# Mutating a nanobody against a Spirochaetaceae Sel1 repeat protein

The target was a Sel1 repeat family protein from Spirochaetaceae.

Target sequence: MVDNNKKKTIFNIIPEEGFIKIPKTGSVVVSSGDRVVLVRKANELMNKKDYNGAKRIYLAIEYSAGLIRLGDYYENNGNTLEALKMYKAAKAQAKLENISKKMADVLRVWLKS

Starting nanobody, numbered sequentially along the chain: QVQLVESGGGVVQAGGSLRLSCAASGSNYNPFRMAWYRQAPGNVRRLVAAILTLLGITNYEDSVRGRFTISRDNAENTVSLQMNSLKPEDTAIYYCNVNTLDELARGGGGSWGQGTQVTVSS

Structure prediction before any mutation:
């Protein structure tokens, strides 16, 4: 249940400039009802290929499944840096270890050349 | 698939400078490694300079260390090679090369530009 008299509206969270500090993982608190609305909105943005819009919402609410989905998108498109940022925010340890193993393998070869 | 366009080559006198640029066009591509290679007439293509984009680690061929600087513009998805104190020995075709992490991990060669001629006269 959302108590609009005591909490920020979800529209204040979604706008780029809003009153929200630039979030790090876990810095924004929203009601359970507002969270569901934000997840739906972010998923719609993903489906429309608005990845930056989806990213802002998933980061703000710490929606791990959405962040992993973004990480997978970035990794499949060769964007290792953004993939790592998303997996770190999602606390997706297995995904981070996979990339770390790949990087270690590449660095080992690189340093011997 | 990514397209690479090198620019900045040309003819310059010894002691001069050139700046090579390589722009990736096309999809949302963010390579893990960007590099410059060169091939002098009658020789094999050799690494000149490389940068690991995530870590910012650079590597240079010994003969260019201190004279050449590789840099990357994250916003423009471009890699540049600032070449100072040029010598006739630097005369070559310079090629841009980019790789994703997966390409490097599999031993793949990544994507190559068409090359740009650099000629350093005495």
């Amino acid at each position: 249940m959302v108590d609009n008299n005591k909490k920020k509206t979800i529209f204040n969270i979604i706008p780029e400039e809003g009153f929200i500090k630039i979030p790090k993982t876990g810095s924004v608190v929203v009601s359970s009802g507002d969270r569901v609305v934000l997840v739906r909105k972010a998923n719609e943005l993903m489906n429309k290929k608005d990845y930056n819009g989806a990213k802002r919402i998933y980061l703000a609410i710490e929606y791990s499944a959405g962040l992993i989905r973004l990480g997978d998108y970035y990794e499949n498109n060769g964007n290792t840096l953004e993939a790592l940022k998303m997996y770190k925010a999602a606390k997706a340890q297995a995904k981070l270890e996979n990339i770390s193993k790949k990087m270690a393998d590449v660095l080992r070869v690189w340093l011997k050349s | 698939q990514v397209q690479l366009v090198e620019s900045g080559g040309g003819v310059v006198q010894a002691g001069g400078s050139l700046r090579l640029s390589c722009a990736a066009s096309g999809s949302n591509y963010n390579p893990f490694r960007m590099a410059w290679y060169r091939q002098a007439p009658g020789n094999v293509r050799r690494l000149v300079a490389a940068i690991l984009t995530l870590l910012g680690i650079t590597n240079y061929e010994d003969s260019v260390r201190g004279r050449f600087t590789i840099s990357r513009d994250n916003a423009e998805n471009t890699v540049s090679l600032q070449m100072n104190s040029l010598k006739p020995e630097d005369t070559a075709i310079y090629y841009c090369n980019v790789n994703t992490l997966d390409e490097l991990a599999r031993g793949g060669g990544g994507s190559w530009g068409q090359g740009t001629q650099v000629t350093v006269s005495s």

All structures and binding outcomes here were computed rather than measured.

## 1. Leu55Tyr

Leu55Tyr replaced a CDR2 leucine that rested against target Leu107. Relative to the starting template, the mutation weakened the predicted interaction. The variant could not be placed reliably on the target, leaving no contacts to explain the loss, and was dropped.

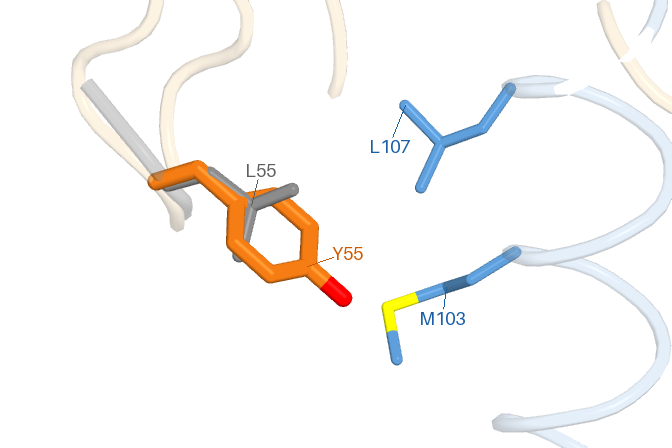
Leu55Tyr near target Met103 and Leu107, with the old side chain gray, the new one orange and target residues blue. In every panel, a dashed line is a polar contact in that particular model; the discussion ignores those that don't recur across predictions.

## 2. Leu55Trp

Leu55Trp put an indole at the same position, beside target Leu107. Predicted binding improved, and this variant became the template.

Trp55 reached target Met103 as well as Leu107 and hydrogen-bonded to the backbone of target Ile13. Binder Leu54 and Ala105 gained contacts with target Pro15 and Lys102, respectively. Since tyrosine had not helped, the indole's broader nonpolar face and its NH donor probably mattered more than aromaticity alone.

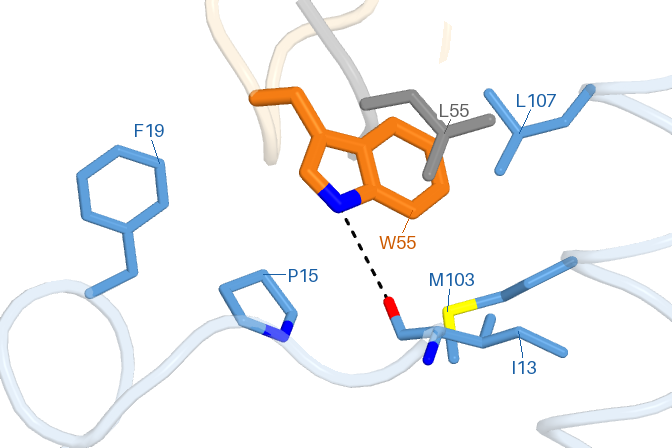
Leu55Trp with target Ile13, Pro15, Met103 and Leu107.

## 3. Ala50Phe and Asp102Gln

Ala50Phe enlarged a CDR2 residue touching target Trp110. Asp102Gln neutralized a CDR3 residue that formed a salt bridge with target Lys102 but lay near the like charge of target Glu75. The variant was predicted to perform far worse than the template and was discarded. No dependable pose emerged; the phenyl ring may have crowded Trp110.

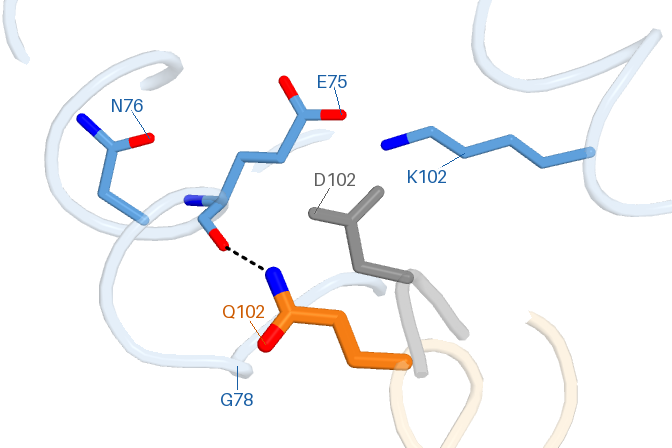
Asp102Gln with target Glu75 and Lys102.

## 4. Leu54Met and Asp102Asn

Leu54Met changed the CDR2 contact with target Pro15, while Asp102Asn removed the charge near target Glu75 and Lys102. Together they made the modelled interaction stronger, and both were carried forward.

Met54 lay against target Leu81, and binder Asn102 hydrogen-bonded to target Lys102. The amide plausibly kept a polar link while relieving repulsion from Glu75, although methionine's share of the gain could not be separated.

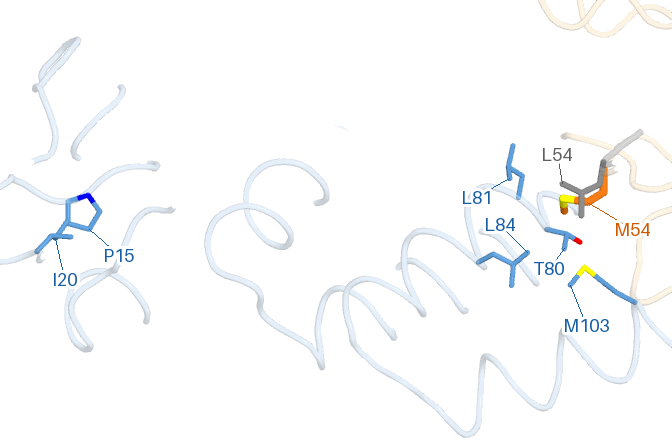
Leu54Met with target Pro15, Leu81 and Met103.

## 5. Asn30Leu and Ala50Pro

Asn30Leu altered a CDR1 residue that touched target Asn79 and shared a backbone-to-backbone hydrogen bond with target Gly78. Ala50Pro changed a neighbour of target Trp110. Computed binding was severely impaired, and the template stood.

Leu30 only grazed the target loop, without the hydrogen bond. Pro50 still met Trp110 and binder Arg33 gained contact with it, but binder Ile57 and Asn59 lost theirs, and binder Phe32 left target Thr80. Either a loosened CDR1 or a strand distorted by proline could have been responsible.

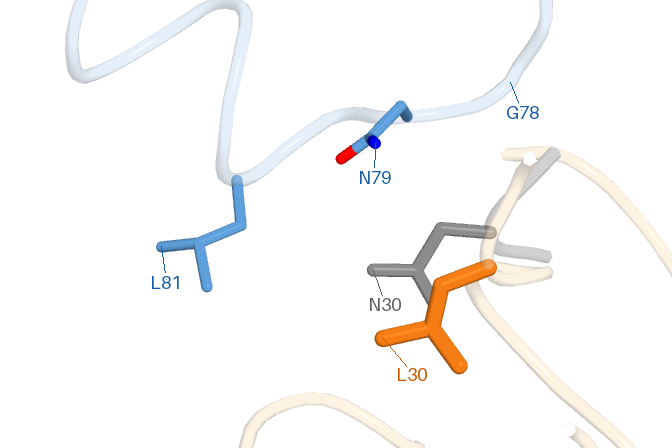
Asn30Leu with target Gly78 and Asn79.

## 6. Asn102Arg and Leu104Trp

In CDR3, Asn102Arg replaced the hydrogen-bond partner of target Lys102, and Leu104Trp enlarged a contact with target Val106. The variant performed far worse than the template in the prediction and was set aside. Its placement was uncertain, but repulsion between arginine and Lys102, or excess bulk at Val106, seemed plausible.

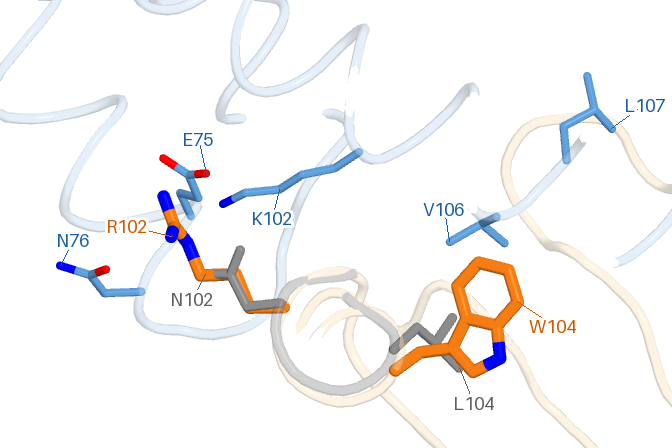
Asn102Arg and Leu104Trp with target Glu75, Lys102 and Val106.

## 7. Asn28Ile and Asn99Ala

Asn28Ile replaced a CDR1 residue that lay against target Tyr73 and Tyr74 and hydrogen-bonded to Tyr73. Asn99Ala changed a CDR3 residue with no persistent target contact. The pair strengthened the predicted interaction and entered the template.

Ile28 gave up the Tyr73 hydrogen bond but touched both tyrosines and target Asn77, keeping its backbone bond to target Asn79. Binder Arg33 gained contact with target Trp110. A nonpolar side chain may have suited the tyrosine rings better, though Ala99, still without a lasting contact, could have helped by shaping CDR3.

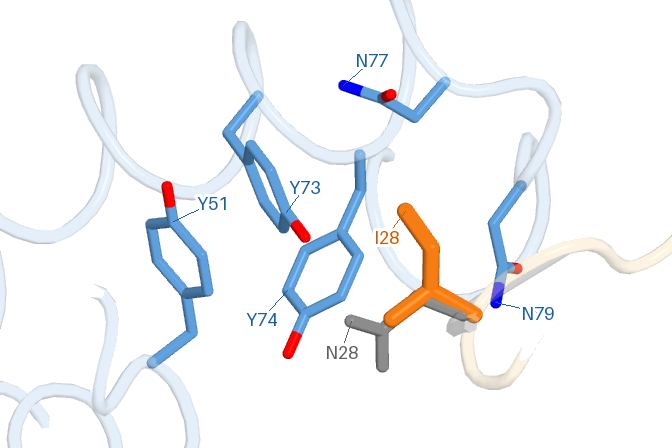
Asn28Ile with target Tyr73, Tyr74, Asn77 and Asn79.

## 8. Leu101Phe and Leu104Tyr

Leu101Phe changed a CDR3 leucine set among target Thr80, Lys102, Met103 and Val106; Leu104Tyr changed another on Val106. Modelled binding was greatly impaired, so both leucines stayed. No trustworthy complex was obtained. This helix face may have lacked room for one or both rings.

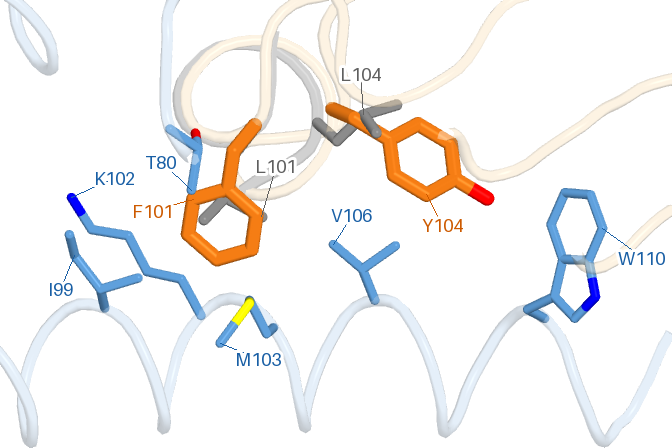
Leu101Phe and Leu104Tyr with target Thr80, Lys102, Met103 and Val106.

## 9. Asn30His and Ala105Leu

Asn30His altered the contact with target Gly78 and Asn79, and Ala105Leu extended a CDR3 residue touching target Lys102. The variant was predicted to perform worse than the template and was not kept.

His30 hydrogen-bonded to Asn79 but lacked the backbone bond to Gly78. Leu105 added target Val106, and binder Asn102 bonded to the backbone of target Glu75. However, binder Ile28 lost target Tyr74, Asn77 and its bond to Asn79, suggesting that disruption of CDR1 outweighed the CDR3 additions.

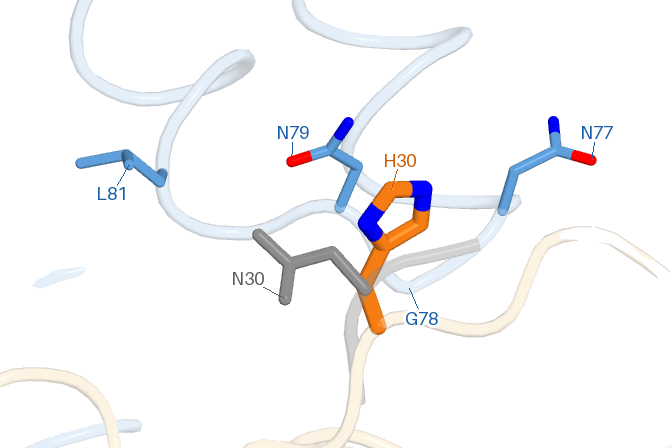
Asn30His with target Asn77, Gly78 and Asn79.

## 10. Asn59Val and Leu104Ile

Asn59Val replaced a CDR2 residue that touched target Trp110 and hydrogen-bonded to target Ser113. Leu104Ile shifted the side-chain branch beside target Val106. The mutations made the computed interaction much weaker, and neither was retained.

Both residues kept their nonpolar contacts, and binder Met54 gained target Met103, but the Ser113 bond disappeared. That loss was a likely cost, possibly compounded by isoleucine's shape.

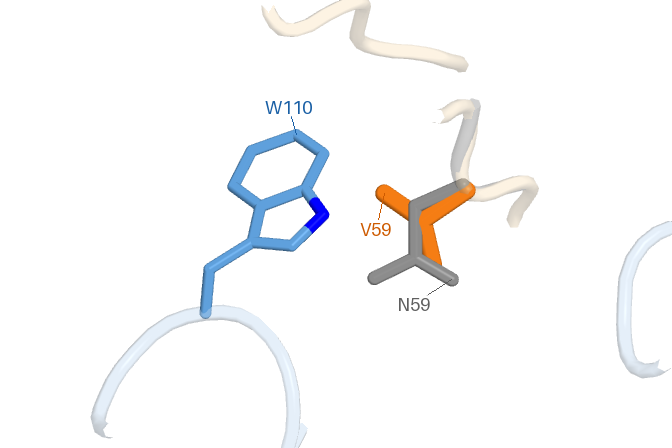
Asn59Val with target Trp110.

## 11. Thr100Ser, Ala105Val and Gly108Glu

In CDR3, Thr100Ser changed a contact with target Gly78, Ala105Val one with target Lys102, and Gly108Glu a position with no stable partner. Predicted binding improved, and all three joined the template.

Ser100 and Val105 kept the same partners, and Glu108 found none. Binder Met54 gained target Met103, and binder Asn102 bonded to the backbone of target Glu75. Both additions had also appeared in losing variants, so the contacts did not clearly explain the gain or single out a mutation.

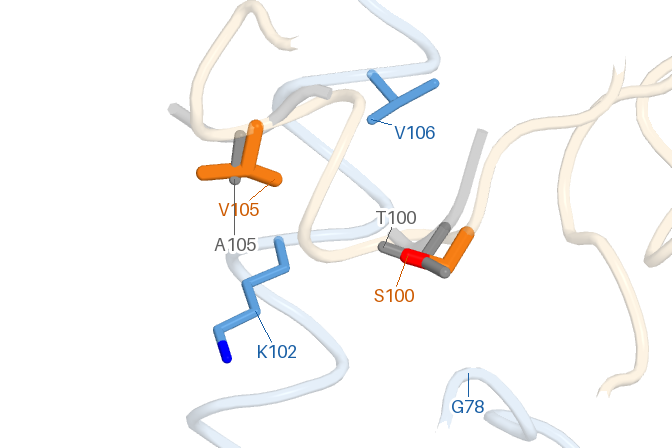
Thr100Ser and Ala105Val with target Gly78, Lys102 and Val106.

## 12. Phe32Ala, Ala50Asp and Leu52Ala

Phe32Ala removed a CDR1 ring touching target Thr80, Met103 and Val106, while Ala50Asp and Leu52Ala changed CDR2 contacts with target Trp110. The variant's modelled performance fell far below the template's, and it was dropped. It had no reliable pose. Stripping nonpolar surface and placing a charge against Trp110 could each have hurt.

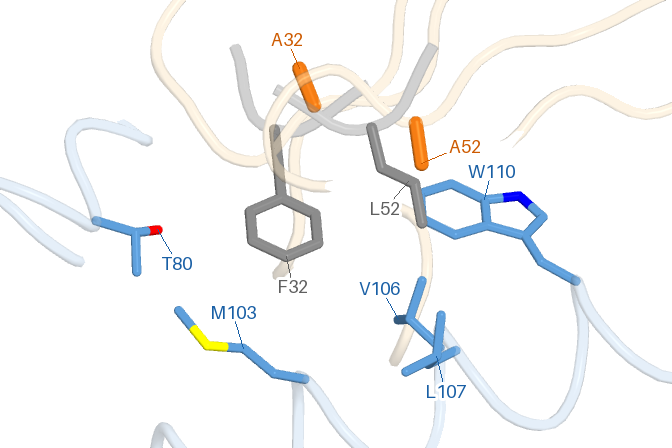
Phe32Ala and Leu52Ala with target Thr80, Met103, Val106 and Trp110.

## 13. Leu52Arg and Asn102Val

Leu52Arg put a charge on a contact with target Trp110, and Asn102Val removed the amide bonded to target Glu75 and Lys102. The predicted interaction became far weaker, and the template was kept. The pose was unresolved, but valine's side chain could not supply those bonds, and arginine may have been costly to bury.

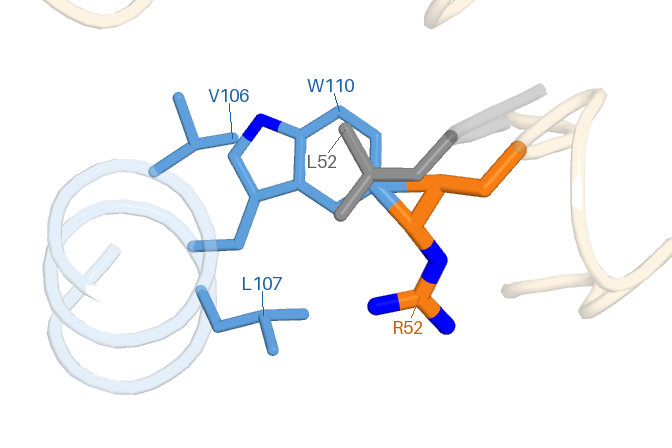
Leu52Arg with target Val106, Leu107 and Trp110.

## 14. Ile28Asn, Trp55Leu and Asn102Asp

Ile28Asn, Trp55Leu and Asn102Asp restored starting residues opposite the target's Tyr73/Tyr74, Met103/Leu107 and Glu75/Lys102 pairs, respectively. Computed binding was impaired, and the reversions were rejected.

Asn28 regained its Tyr73 bond but lost target Asn77, and Leu55 no longer reached Met103. Asp102 recovered the salt bridge along with the like charge nearby. Target Thr80 touched binder Met54 instead of Leu101. The result supported the earlier substitutions as a group without ranking them.

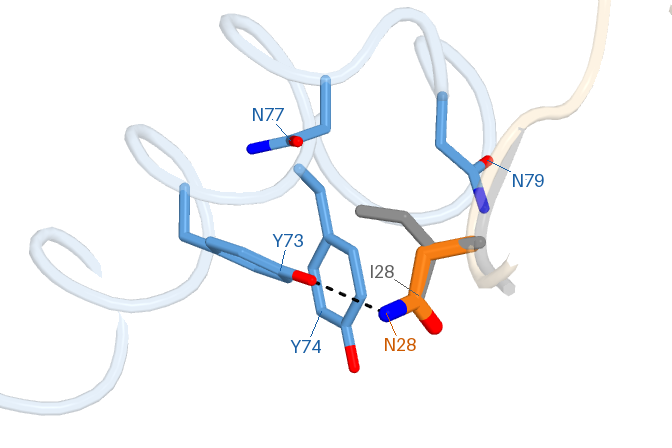
Ile28Asn with target Tyr73, Tyr74, Asn77 and Asn79.

## 15. Tyr29Glu

Tyr29Glu exchanged a CDR1 ring lying against target Gly78 for a carboxylate. The variant was predicted to perform far worse than the template, so tyrosine stayed. No convincing pose was found. Glycine's exposed backbone probably suited a flat ring, and target Glu75 may have repelled the new charge.

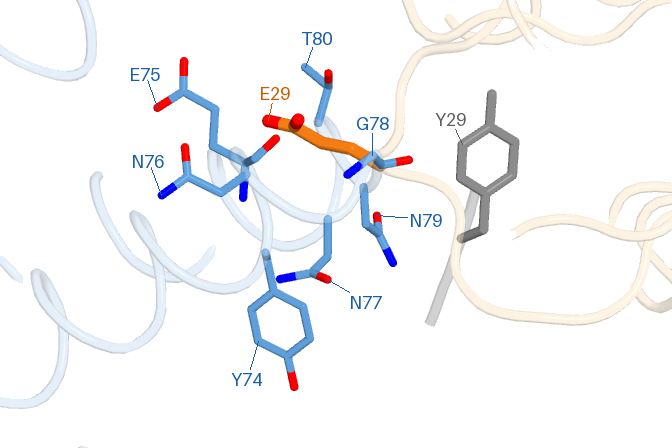
Tyr29Glu with target Glu75, Asn77, Gly78 and Asn79.

## 16. Ile28Phe and Leu104Ile

Ile28Phe enlarged the contact with target Tyr73, Tyr74 and Asn77, and Leu104Ile reshaped the one with target Val106. The pair weakened the modelled interaction and was not adopted.

Phe28 gained target Tyr51 but lost Asn77, while Ile104 still touched Val106. Leu104Ile had also featured in variant 10, making it a suspect, although neither variant isolated it.

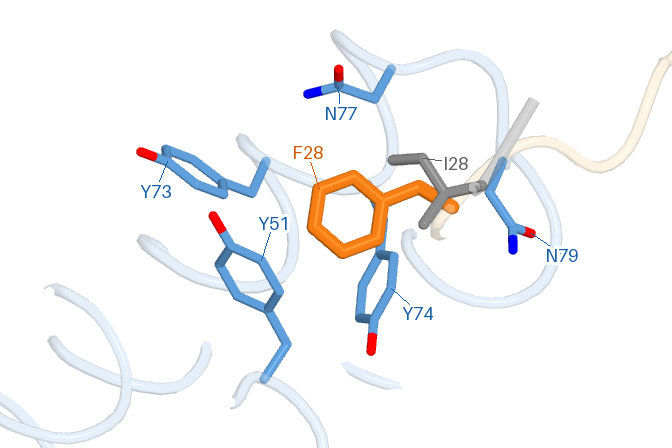
Ile28Phe with target Tyr51, Tyr73, Tyr74 and Asn77.

## 17. Tyr29Asn

Tyr29Asn replaced the ring on target Gly78 with a small neutral amide. Predicted binding was severely impaired, and the template stood.

Asn29 made only glancing contact with target Gly78 and Asn79, and binder Ile28 lost target Tyr73, Tyr74 and its backbone bond to Asn79. With both neutral and charged replacements faring badly, the tyrosine itself appeared to hold CDR1 in place.

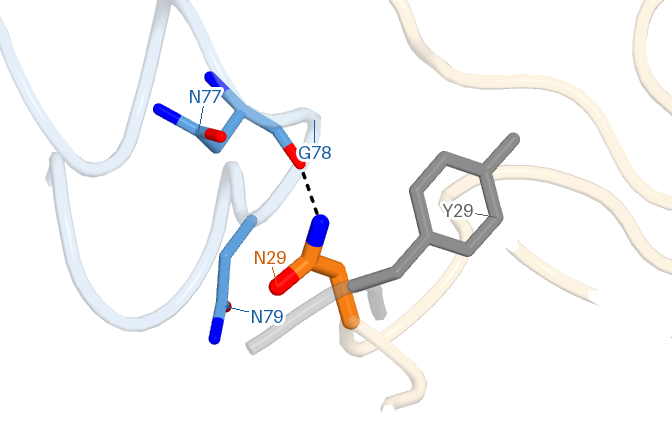
Tyr29Asn with target Asn77, Gly78 and Asn79.

## 18. Asn30Gln and Ala50Val

Asn30Gln lengthened the residue against target Gly78 and Asn79, and Ala50Val added bulk beside target Trp110. The variant's computed performance was far worse than the template's, and it was discarded. It could not be positioned with confidence. Either site may have been tightly restricted, but neither was ever mutated alone.

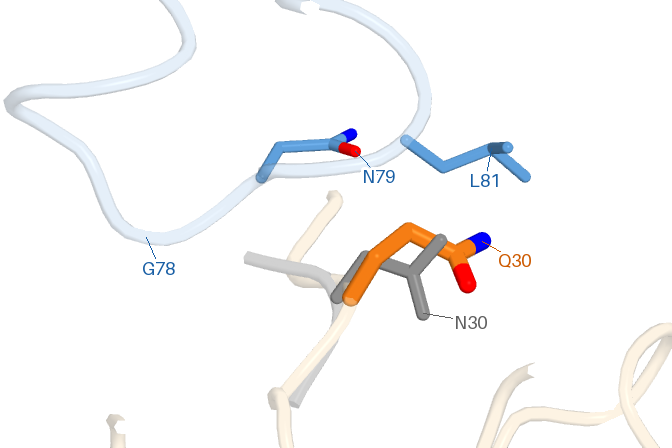
Asn30Gln with target Gly78, Asn79 and Leu81.

## The resulting design

Variant 11 was the best overall, with a confidently modelled interface and far better predicted binding than the start. It carried Asn28Ile, Leu54Met, Leu55Trp, Asn99Ala, Thr100Ser, Asp102Asn, Ala105Val and Gly108Glu.

Final sequence: QVQLVESGGGVVQAGGSLRLSCAASGSIYNPFRMAWYRQAPGNVRRLVAAILTMWGITNYEDSVRGRFTISRDNAENTVSLQMNSLKPEDTAIYYCNVASLNELVRGEGGSWGQGTQVTVSS

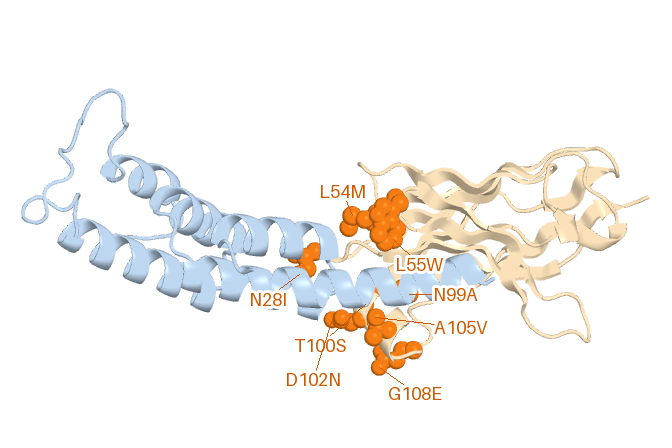
The final complex, with the target pale blue, the binder pale orange and side chains differing from the start as orange spheres.

The predictions favored nonpolar coverage of the target helix bearing Met103, Val106, Leu107 and Trp110. Binder Phe32, Met54, Trp55, Leu101 and Leu104 supplied much of it, with Ala50 and Leu52 against Trp110. Only Trp55 was shown to help on its own.

Along target Tyr73 to Asn79, they favored a CDR1 with aliphatic Ile28, aromatic Tyr29 and Asn30, its backbone hydrogen bonds intact. Neutral amides suited binder position 102, between opposite target charges, and position 59, beside target Ser113.

The clearest thing to avoid was trading binder Tyr29 for a smaller polar residue. Combined mutations also argued, less directly, against replacing binder Asn30, Ala50 or Asn59, trimming Phe32 and Leu52, adding charge at positions 50 or 52, and putting aromatic rings at 101 or 104.